Scientist: The target is an SH3b domain-containing protein from Bacillales, possibly just one domain of it: METTFSKKVKQWTLGLAVATFGVTTMAMPSESLVAEAASVKKYETTDALNLRTGASVKNKRILTIPKGGVVQYVSSHNGWYKVKYEGKTGYASAKYLKRVGSTMKKGSTSSIASSQYIKKTMDVEVTAYTFNHGANITASGRKLQVGYTAAPREIPFGSIVDIPSIEKQLGVKQLTVYDRGGAIKRLGTNKIRIDVAFPSYAQAIKFGRKTYKNVPVYVKR

The starting minibinder is: MRRRYRVEARFYRPPADEPPPVLELLEIVDGYFSEEELLEISRRLEERYGSPGYPSQFHFYLFD

The two are predicted to dock like this:
Amino acid sequence: METTFSKKVKQWTLGLAVATFGVTTMAMPSESLVAEAASVKKYETTDALNLRTGASVKNKRILTIPKGGVVQYVSSHNGWYKVKYEGKTGYASAKYLKRVGSTMKKGSTSSIASSQYIKKTMDVEVTAYTFNHGANITASGRKLQVGYTAAPREIPFGSIVDIPSIEKQLGVKQLTVYDRGGAIKRLGTNKIRIDVAFPSYAQAIKFGRKTYKNVPVYVKR
Amino acid sequence: MRRRYRVEARFYRPPADEPPPVLELLEIVDGYFSEEELLEISRRLEERYGSPGYPSQFHFYLFD
């Protein structure tokens, strides 16, 4: 699994060698050069919110965006926003969307290879949660998995918290931020609390609460 | 042996209106418990509030 991921990343970064023979059509499409990145608007759900195929409650649900989920605004449709969320495009009621800070976000397509993360070193307090049955949807809209973590809002979805002892305990390669929580917040200038998803009640309870100093945090741009 | 925990148990509930289905915080258990007691509390909460095949989440906040 990790080999497949690293090969895809290498293929993205290695396109230069193949570009001379017609592969340039794959590297040239204007979609990767669309300037939409210059002023991307983002909204956050104020409650769990359905992403629908059209701008009314009568339209089929594509997925449910958890409370605190962040969506990319596309357009307005009479009280509904057309939004993008985790690669899906659909409609969500604007009544339950609030504008998040107007930081200009670059579309990630053109800059991913060179500066995907900013590495920070933080003290991290870790608690545990667990889940059972069915599809548990995180605040990012992704299905909850062991090793996903809930983190404060200043830590973007897709960020990585590198705590090797927990990774070994859970049998995961990394702890990835895909969730939020009401008790999850910044604890100081350079300290945060996160909640890590464990596979069972027993493991979550036994973990308790632990503080880790000088933790590498790879903050996704 | 016994330590201070706050347990927040969230269970699936259908939407009442426009908002989609969410995990609702249905129970907060706060007190001094052993690990075995927490496992039993978790099982009882799942029996009381859970629905087969529907998601639930349990957060175990340990205090010193």
């Amino acid at each position: 699994m990790e080999t497949t991921f690293s090969k895809k990343v290498k293929q993205w970064t290695l396109g230069l060698a193949v570009a001379t023979f017609g592969v340039t059509t794959m590297a040239m499409p204007s979609e990767s050069l669309v300037a939409e990145a210059a002023s991307v608007k983002k909204y956050e759900t104020t409650d769990a919110l359905n992403l629908r195929t059209g701008a009314s409650v009568k339209n089929k649900r594509i997925l449910t965006i958890p409370k605190g989920g962040v969506v990319q605004y596309v357009s307005s449709h009479n009280g509904w926003y057309k939004v993008k969320y985790e690669g899906k495009t659909g409609y969500a009621s604007a009544k339950y969307l609030k504008r998040v800070g107007s930081t200009m976000k670059k579309g990630s397509t053109s800059s991913i290879a060179s500066s995907q993360y900013i590495k920070k070193t933080m003290d991290v307090e870790v608690t545990a949660y667990t889940f059972n049955h069915g599809a548990n949807i995180t605040a990012s809209g992704r299905k909850l998995q062991v090793g996903y973590t809930a983190a404060p809002r200043e830590i973007p979805f897709g960020s990585i918290v590198d705590i090797p002892s927990i990774e070994k305990q859970l049998g995961v390669k990394q702890l990835t931020v895909y969730d939020r929580g009401g008790a999850i917040k910044r604890l100081g200038t350079n300290k945060i609390r996160i909640d890590v998803a464990f596979p069972s009640y027993a493991q979550a309870i036994k973990f308790g609460r632990k503080t880790y100093k000088n933790v590498p945090v790879y903050v996704k741009r | 042996m016994r330590r201070r925990y706050r347990v927040e148990a969230r269970f699936y509930r259908p939407p009442a209106d426009e908002p989609p289905p969410v995990l609702e915080l249905l129970e907060i258990v706060d007190g001094y418990f052993s690990e075995e007691e927490l496992l039993e509390i978790s099982r009882r909460l799942e029996e009381r509030y859970g629905s087969p095949g529907y998601p639930s989440q349990f957060h175990f906040y340990l205090f010193d």

Colleague: Every structure and outcome here is a computer model's prediction, with no laboratory measurement behind it.

Scientist: What does Gln57→His, in the binder's third strand, do?

Colleague: The design is expected to be a weaker binder than the parent sequence, so Gln57 stays. Glutamine lies against the target's Tyr129 and hydrogen-bonds to its Asn136. With histidine, the complex cannot be modelled reliably. Perhaps the stiffer ring cannot place a polar group where the flexible amide does.

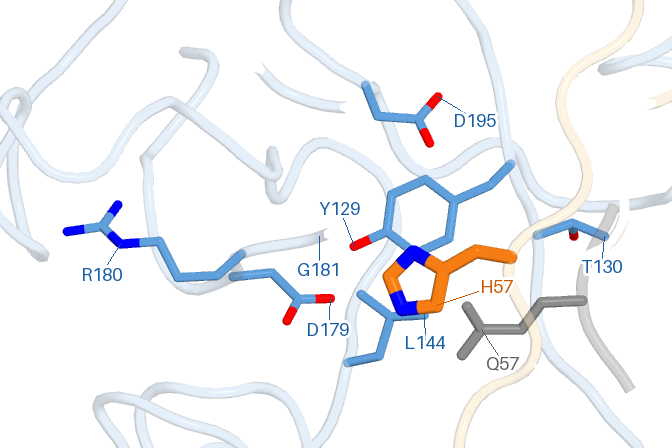
Gln57→His near the target's Tyr129 and Asp179, with the old side chain gray, the new one orange and target residues blue. Each close-up shows one of several predicted models, with close polar atoms joined by dashes; the text goes by what most predictions agree on, which may be fewer bonds.

Scientist: And Leu38→Glu, in the binder's first helix?

Colleague: A far weaker binder is expected, and the substitution is dropped. Leu38 rests against the target's Ile205, pairing two hydrophobic side chains. No dependable arrangement emerges with glutamate, plausibly because burying a charge beside isoleucine costs hydration and offers nothing in return.

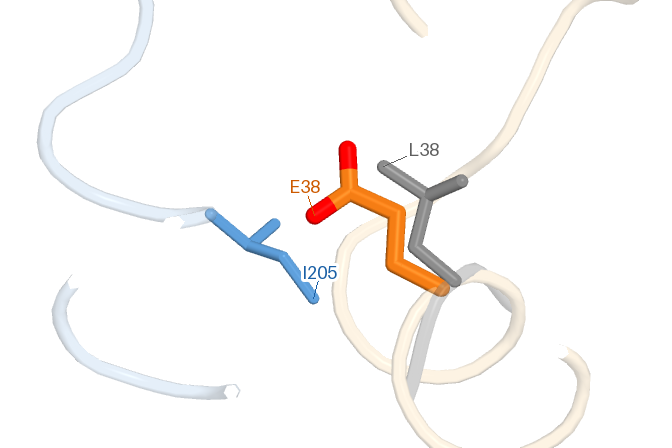
Leu38→Glu overlaid on the parent's pose, beside the target's Ile205.

Scientist: How about Glu35→Thr in that helix, together with His59→Met in the third strand?

Colleague: This pair is expected to give a weaker binder, and neither is kept. Glu35 touches the target's Ile205, while His59 meets its Tyr129 and hydrogen-bonds to its Asp195. Methionine cannot donate that bond, but the new placement is uncertain and either substitution could be responsible.

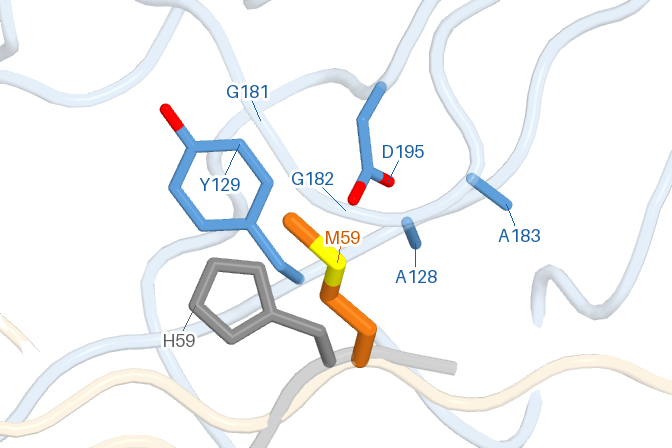
His59→Met among the target's Tyr129, Ala183 and Asp195.

Scientist: What happens with Glu46→Trp, further along the helix?

Colleague: Expected binding is about unchanged, so the parent sequence stands. Glu46 hydrogen-bonds to the target's Asn132 and Tyr201, which tryptophan only grazes. The binder moves, its Pro20 leaves the target's Asn50, and its Gln57 loses the bond to the target's Asn136. The glutamate's bonds appear dispensable.

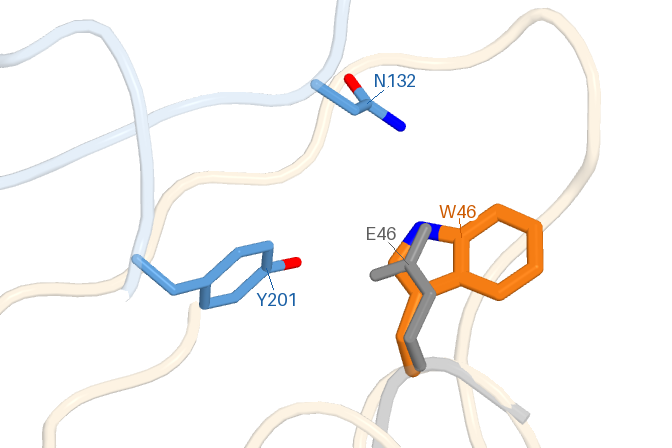
Glu46→Trp near the target's Asn132 and Tyr201, with the old binder overlaid on the new pose.

Scientist: What about Phe60→Val, in the third strand?

Colleague: It is expected to be neither a stronger nor a weaker binder, and Phe60 stays. Both residues hydrogen-bond backbone to backbone with the target's Ala128. Phenylalanine contacts the target's Ala204 and Ile205, valine its Tyr201 and Ile205. As the binder resettles, its Tyr5 meets Ile205 and its Gln57 meets the target's Phe131, though Glu46 lets go of the target's Asn132. A smaller, strand-favoring hydrophobe seems sufficient.

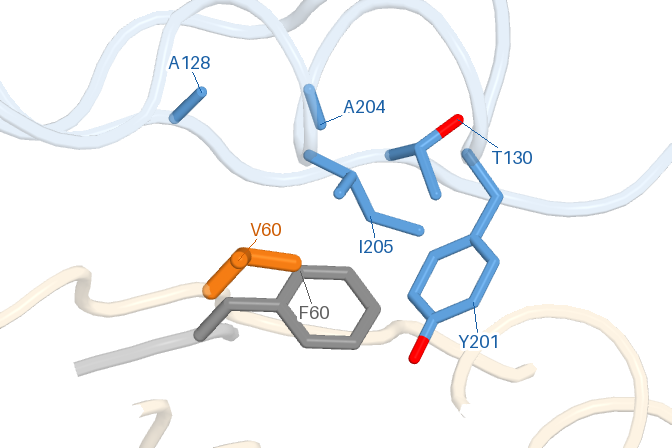
Phe60→Val with the target's Ala128, Tyr201, Ala204 and Ile205.

Scientist: Suppose Glu35→Val in the helix is combined with Phe58→Leu in the third strand.

Colleague: That design is expected to be a weaker binder and is set aside. In the parent sequence, Glu35 touches the target's Ile205, and Phe58 leans on its Tyr201 while pairing backbones with its Thr130. The variant has no trustworthy placement. Losing an aromatic contact could matter, as could valine's poor fit to helices, but the effects cannot be separated.

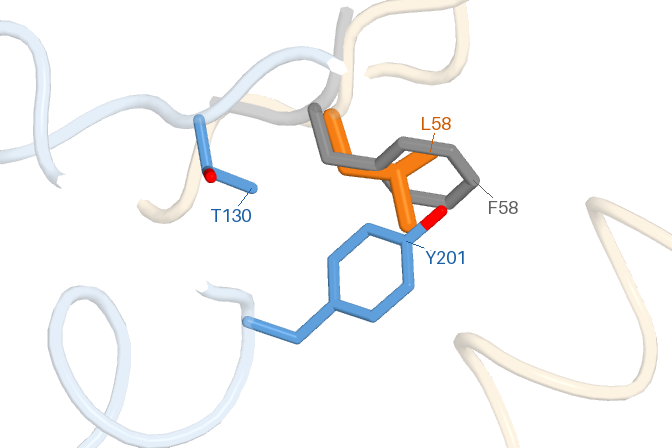
Phe58→Leu overlaid on the parent's pose, near the target's Thr130 and Tyr201.

Scientist: What comes of Gln57→Arg?

Colleague: A stronger binder is expected, and this becomes the parent sequence. Arginine keeps glutamine's contacts with the target's Tyr129 and Asn136, adding a hydrogen bond to its Ile137 backbone and a salt bridge with its Asp179. The long, positively charged side chain seems to suit this polar site. In the adjusted pose, the binder's Arg43 reaches the target's Tyr201 and the Ser56 backbone bonds to Asn136, while some contacts with the target's Asn132 and Ala135 lapse.

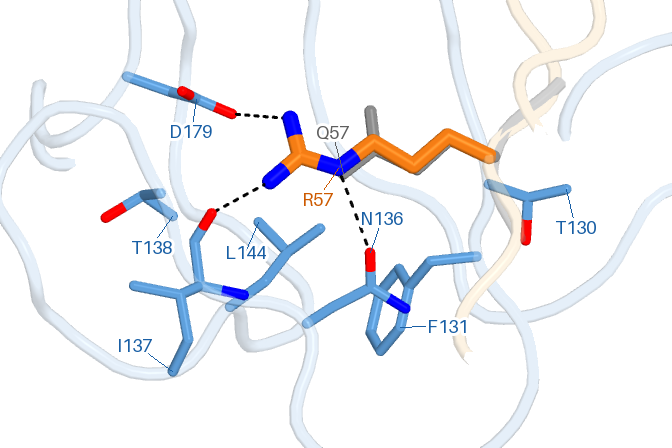
Gln57→Arg near the target's Asn136, Ile137 and Asp179, with the old binder overlaid on the new pose.

Scientist: And Leu39→Trp, in the first helix?

Colleague: This is expected to be a much weaker binder, so Leu39 remains. Leucine nestles among the target's Tyr201, Ala202 and Ile205, on the face of a helix. With tryptophan, the model finds no convincing fit. The large ring is probably too bulky for the space between the helices.

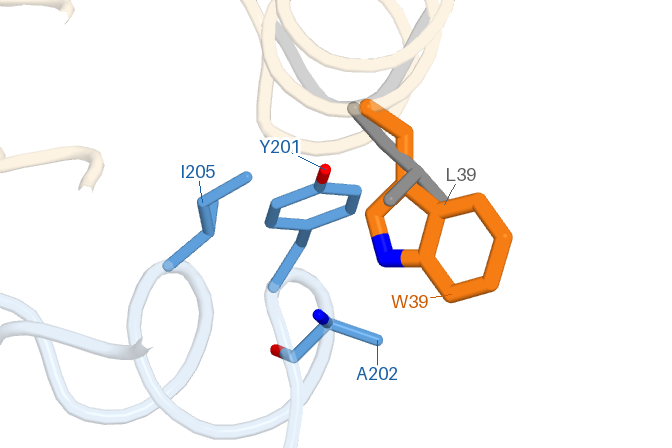
Leu39→Trp overlaid on the parent's pose, beside the target's Tyr201, Ala202 and Ile205.

Scientist: How does Tyr5→Trp fare, in the binder's first strand?

Colleague: The design is expected to be a stronger binder and takes over as the parent sequence. Tyrosine only skims the target's Ile205, whereas tryptophan lies against both that residue and the target's Gly208. Glycine has no side chain, which may leave room for the broader ring. The binder also shifts, restoring contact between its Pro55 and the target's Ala135.

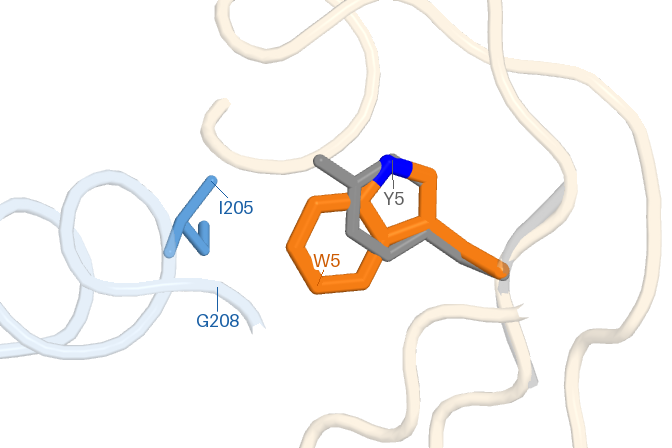
Tyr5→Trp beside the target's Ile205 and Gly208, with the old binder overlaid on the new pose.

Scientist: What does Glu46→Leu do in the helix?

Colleague: It leaves expected binding much the same and is not adopted. By now Glu46 only brushes the target's Asn132 and Tyr201, and leucine does likewise despite some movement of the binder. Together with the tryptophan design, this suggests a tolerant position.

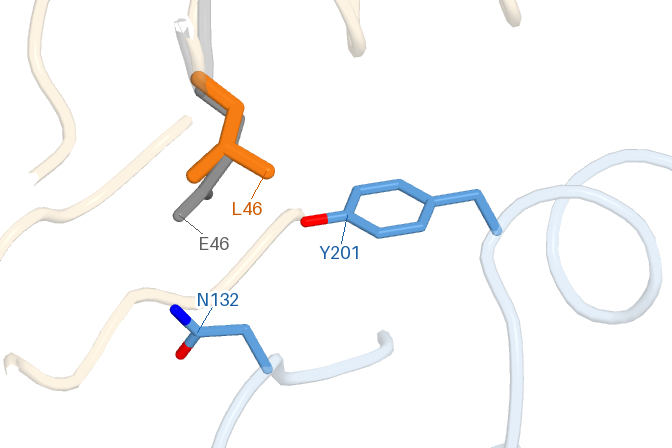
Glu46→Leu near the target's Asn132 and Tyr201, with the old binder overlaid on the new pose.

Scientist: And Leu38→Lys, in the same helix?

Colleague: Lysine is expected to make a far weaker binder, so leucine stays. Leu38 covers the target's Ile205, and without it the binder's position becomes uncertain. Both charges now fare badly here, which points to a need for hydrophobic character, whether for the interface or for the binder's own fold.

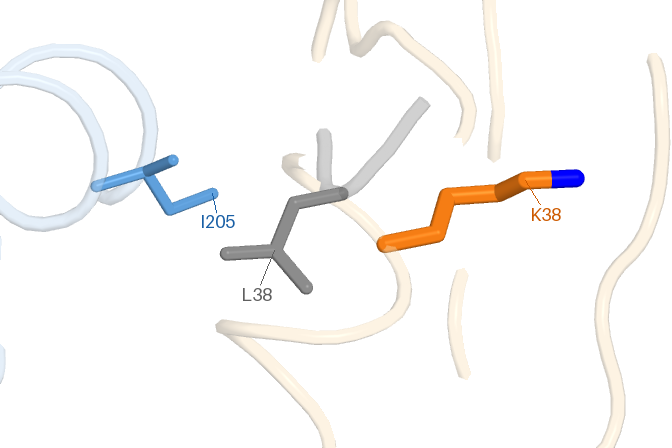
Leu38→Lys beside the target's Ile205.

Scientist: What about Arg57→Tyr, in the third strand?

Colleague: The expectation is a weaker binder, and Arg57 is retained. In an altered pose, tyrosine still bonds to the target's Ile137 backbone and finds its Phe131 and Leu144. However, it gives up the target's Tyr129, the Asn136 hydrogen bond and the Asp179 salt bridge. The new hydrophobic contacts apparently do not repay those losses.

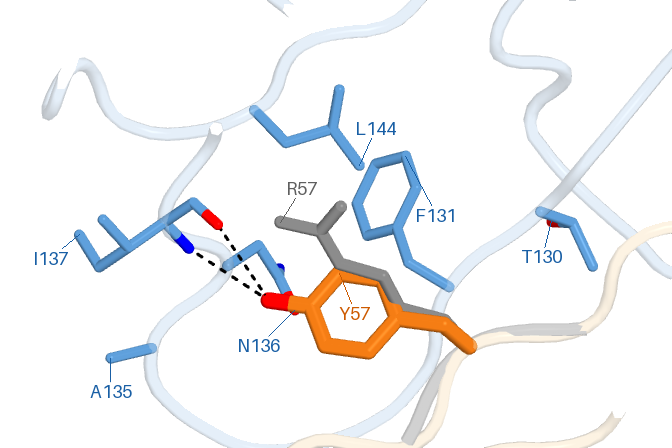
Arg57→Tyr near the target's Phe131, Ile137 and Leu144, with the old binder overlaid on the new pose.

Scientist: How do Ser42→Thr in the helix and Leu62→Tyr in the third strand do together?

Colleague: They are expected to yield a far weaker binder, and both are discarded. Threonine touches the target's Tyr201 as serine does. Tyrosine lies against the target's Gly208 and Arg209 but lacks the bond from the Leu62 backbone to Arg209. The binder moves, bringing its Glu46 against Tyr201 and its Phe60 against the target's Thr130. The missing bond may contribute, but neither substitution can be singled out.

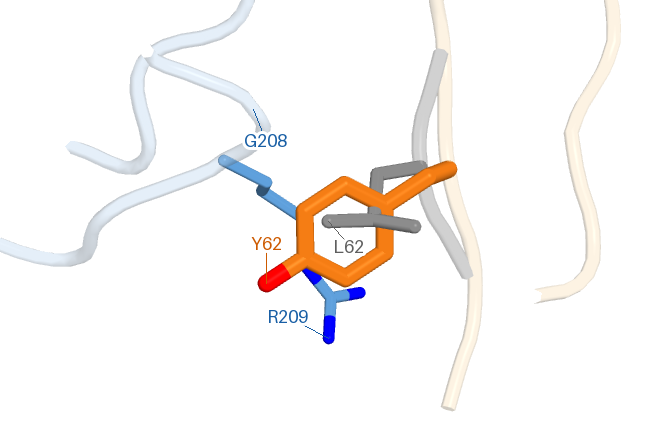
Leu62→Tyr beside the target's Gly208 and Arg209, with the old binder overlaid on the new pose.

Scientist: And Ser51→Lys with Phe63→Met, both in binder loops?

Colleague: This design is expected to be a stronger binder, so both enter the parent sequence. Neither serine nor lysine at 51 has lasting contact with the target, and both residues at 63 merely graze its Arg209. As the binder repositions, its Asp64 trades a salt bridge with Arg209 for a hydrogen bond from its backbone. These contacts explain little of the gain, and neither substitution can take the credit alone.

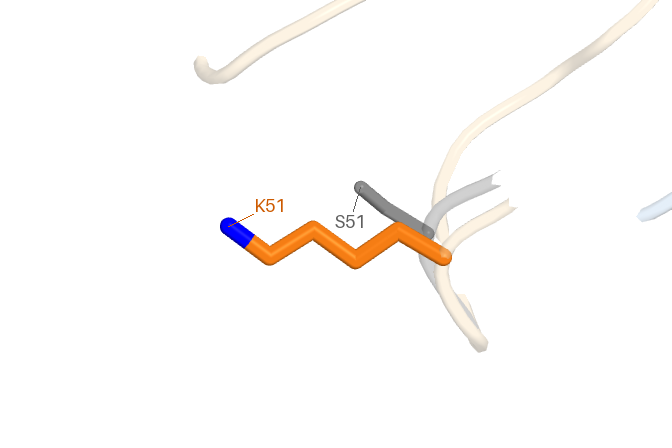
Ser51→Lys, with the old binder overlaid on the new pose and no target residue near enough to draw.

Scientist: What if Arg57→Gln restores the starting residue?

Colleague: Then a weaker binder is expected, and arginine stays. Glutamine bonds to the target's Asn136 and touches its Phe131, but loses its Tyr129, Ile137 and Asp179. The binder shifts, and its Ser56 backbone releases Asn136. This supports the idea that reach and positive charge together suit this site.

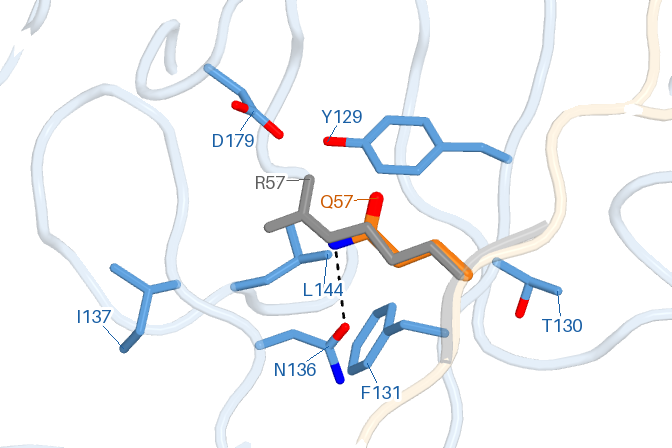
Arg57→Gln among the target's Tyr129, Phe131, Asn136, Ile137 and Asp179.

Scientist: How about Ser56→Leu, next door in the strand?

Colleague: Leucine is expected to give a weaker binder and is not kept. The backbone bonds to the target's Asn132 and Asn136 survive, with additional bonding to Asn132. The binder's Tyr12 comes to meet the target's Ile137, while its Glu46 loses a hydrogen bond to the target's His133. The cause is unclear, though a bulky hydrophobe may sit poorly among these polar residues.

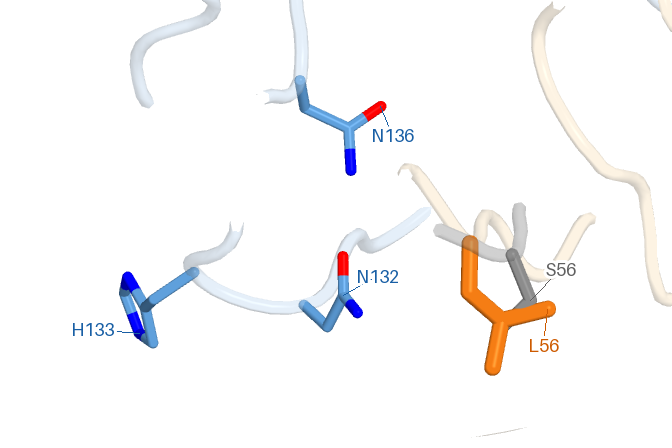
Ser56→Leu near the target's Asn132, His133 and Asn136.

Scientist: And Leu62→Val, at the strand's other end?

Colleague: It is expected to be a weaker binder, so Leu62 remains. Valine preserves the contacts with the target's Gly208 and Arg209, including the backbone hydrogen bond. However, the binder's Arg3 ends up near Arg209, and repulsion between those positive charges may account for the decline.

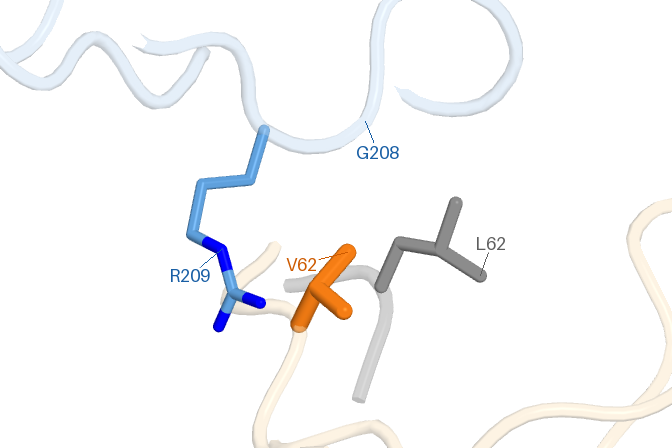
Leu62→Val beside the target's Gly208 and Arg209.

Scientist: What does Glu27→Val do, in the binder's second strand?

Colleague: No real change in binding is expected, and the parent sequence stands. Glutamate only just reaches the target's Val9, and valine makes no consistent contact, so the position seems peripheral. With some repositioning, the binder's Arg43 meets the target's Tyr201, its Tyr54 and Ser56 backbones bond to the target's Asn132, and its Glu46 releases the target's His133.

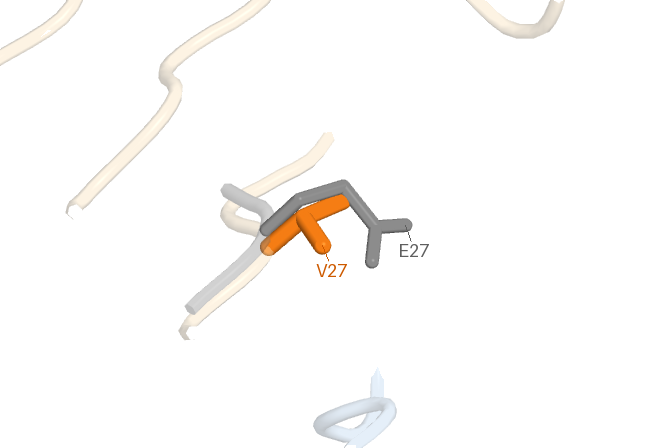
Glu27→Val, with the old binder overlaid on the new pose and no target residue within drawing range.

Scientist: Which design comes out best overall?

Colleague: The one carrying Tyr5→Trp, Ser51→Lys, Gln57→Arg and Phe63→Met. It is expected to be a far stronger binder than the starting design, and its interface is modelled with confidence. Its sequence is: MRRRWRVEARFYRPPADEPPPVLELLEIVDGYFSEEELLEISRRLEERYGKPGYPSRFHFYLMD

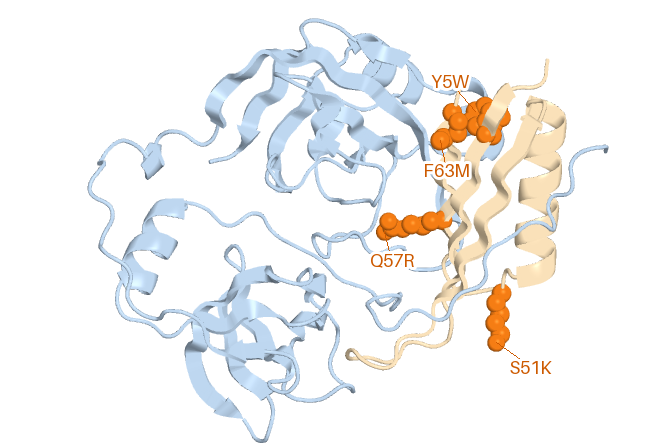
The whole final complex, with the target pale blue, the binder pale orange and side chains that differ from the start as orange spheres.

Scientist: So what does this target want from a binder?

Colleague: The predictions favor a strand whose backbone, at binder positions 56, 58 and 60, pairs with the target's Asn132, Thr130 and Ala128. Along it, they prefer small, polar serine at 56, arginine at 57 reaching the target's Asp179, and leucine at 62. Position 60 accepts either phenylalanine or valine. Phe58 and His59 look worth keeping, although each changes only alongside another substitution.

They also favor hydrophobic cover for the target helix bearing Tyr201 and Ile205, from leucines at binder positions 38 and 39 and tryptophan at 5. Positions 27 and 46 appear tolerant, while Lys51 and Met63 help as a pair for unclear reasons. The predictions argue against either charge at 38, a bulky ring at 39, leucine at 56, valine at 62, and rings or the shorter, neutral glutamine at 57.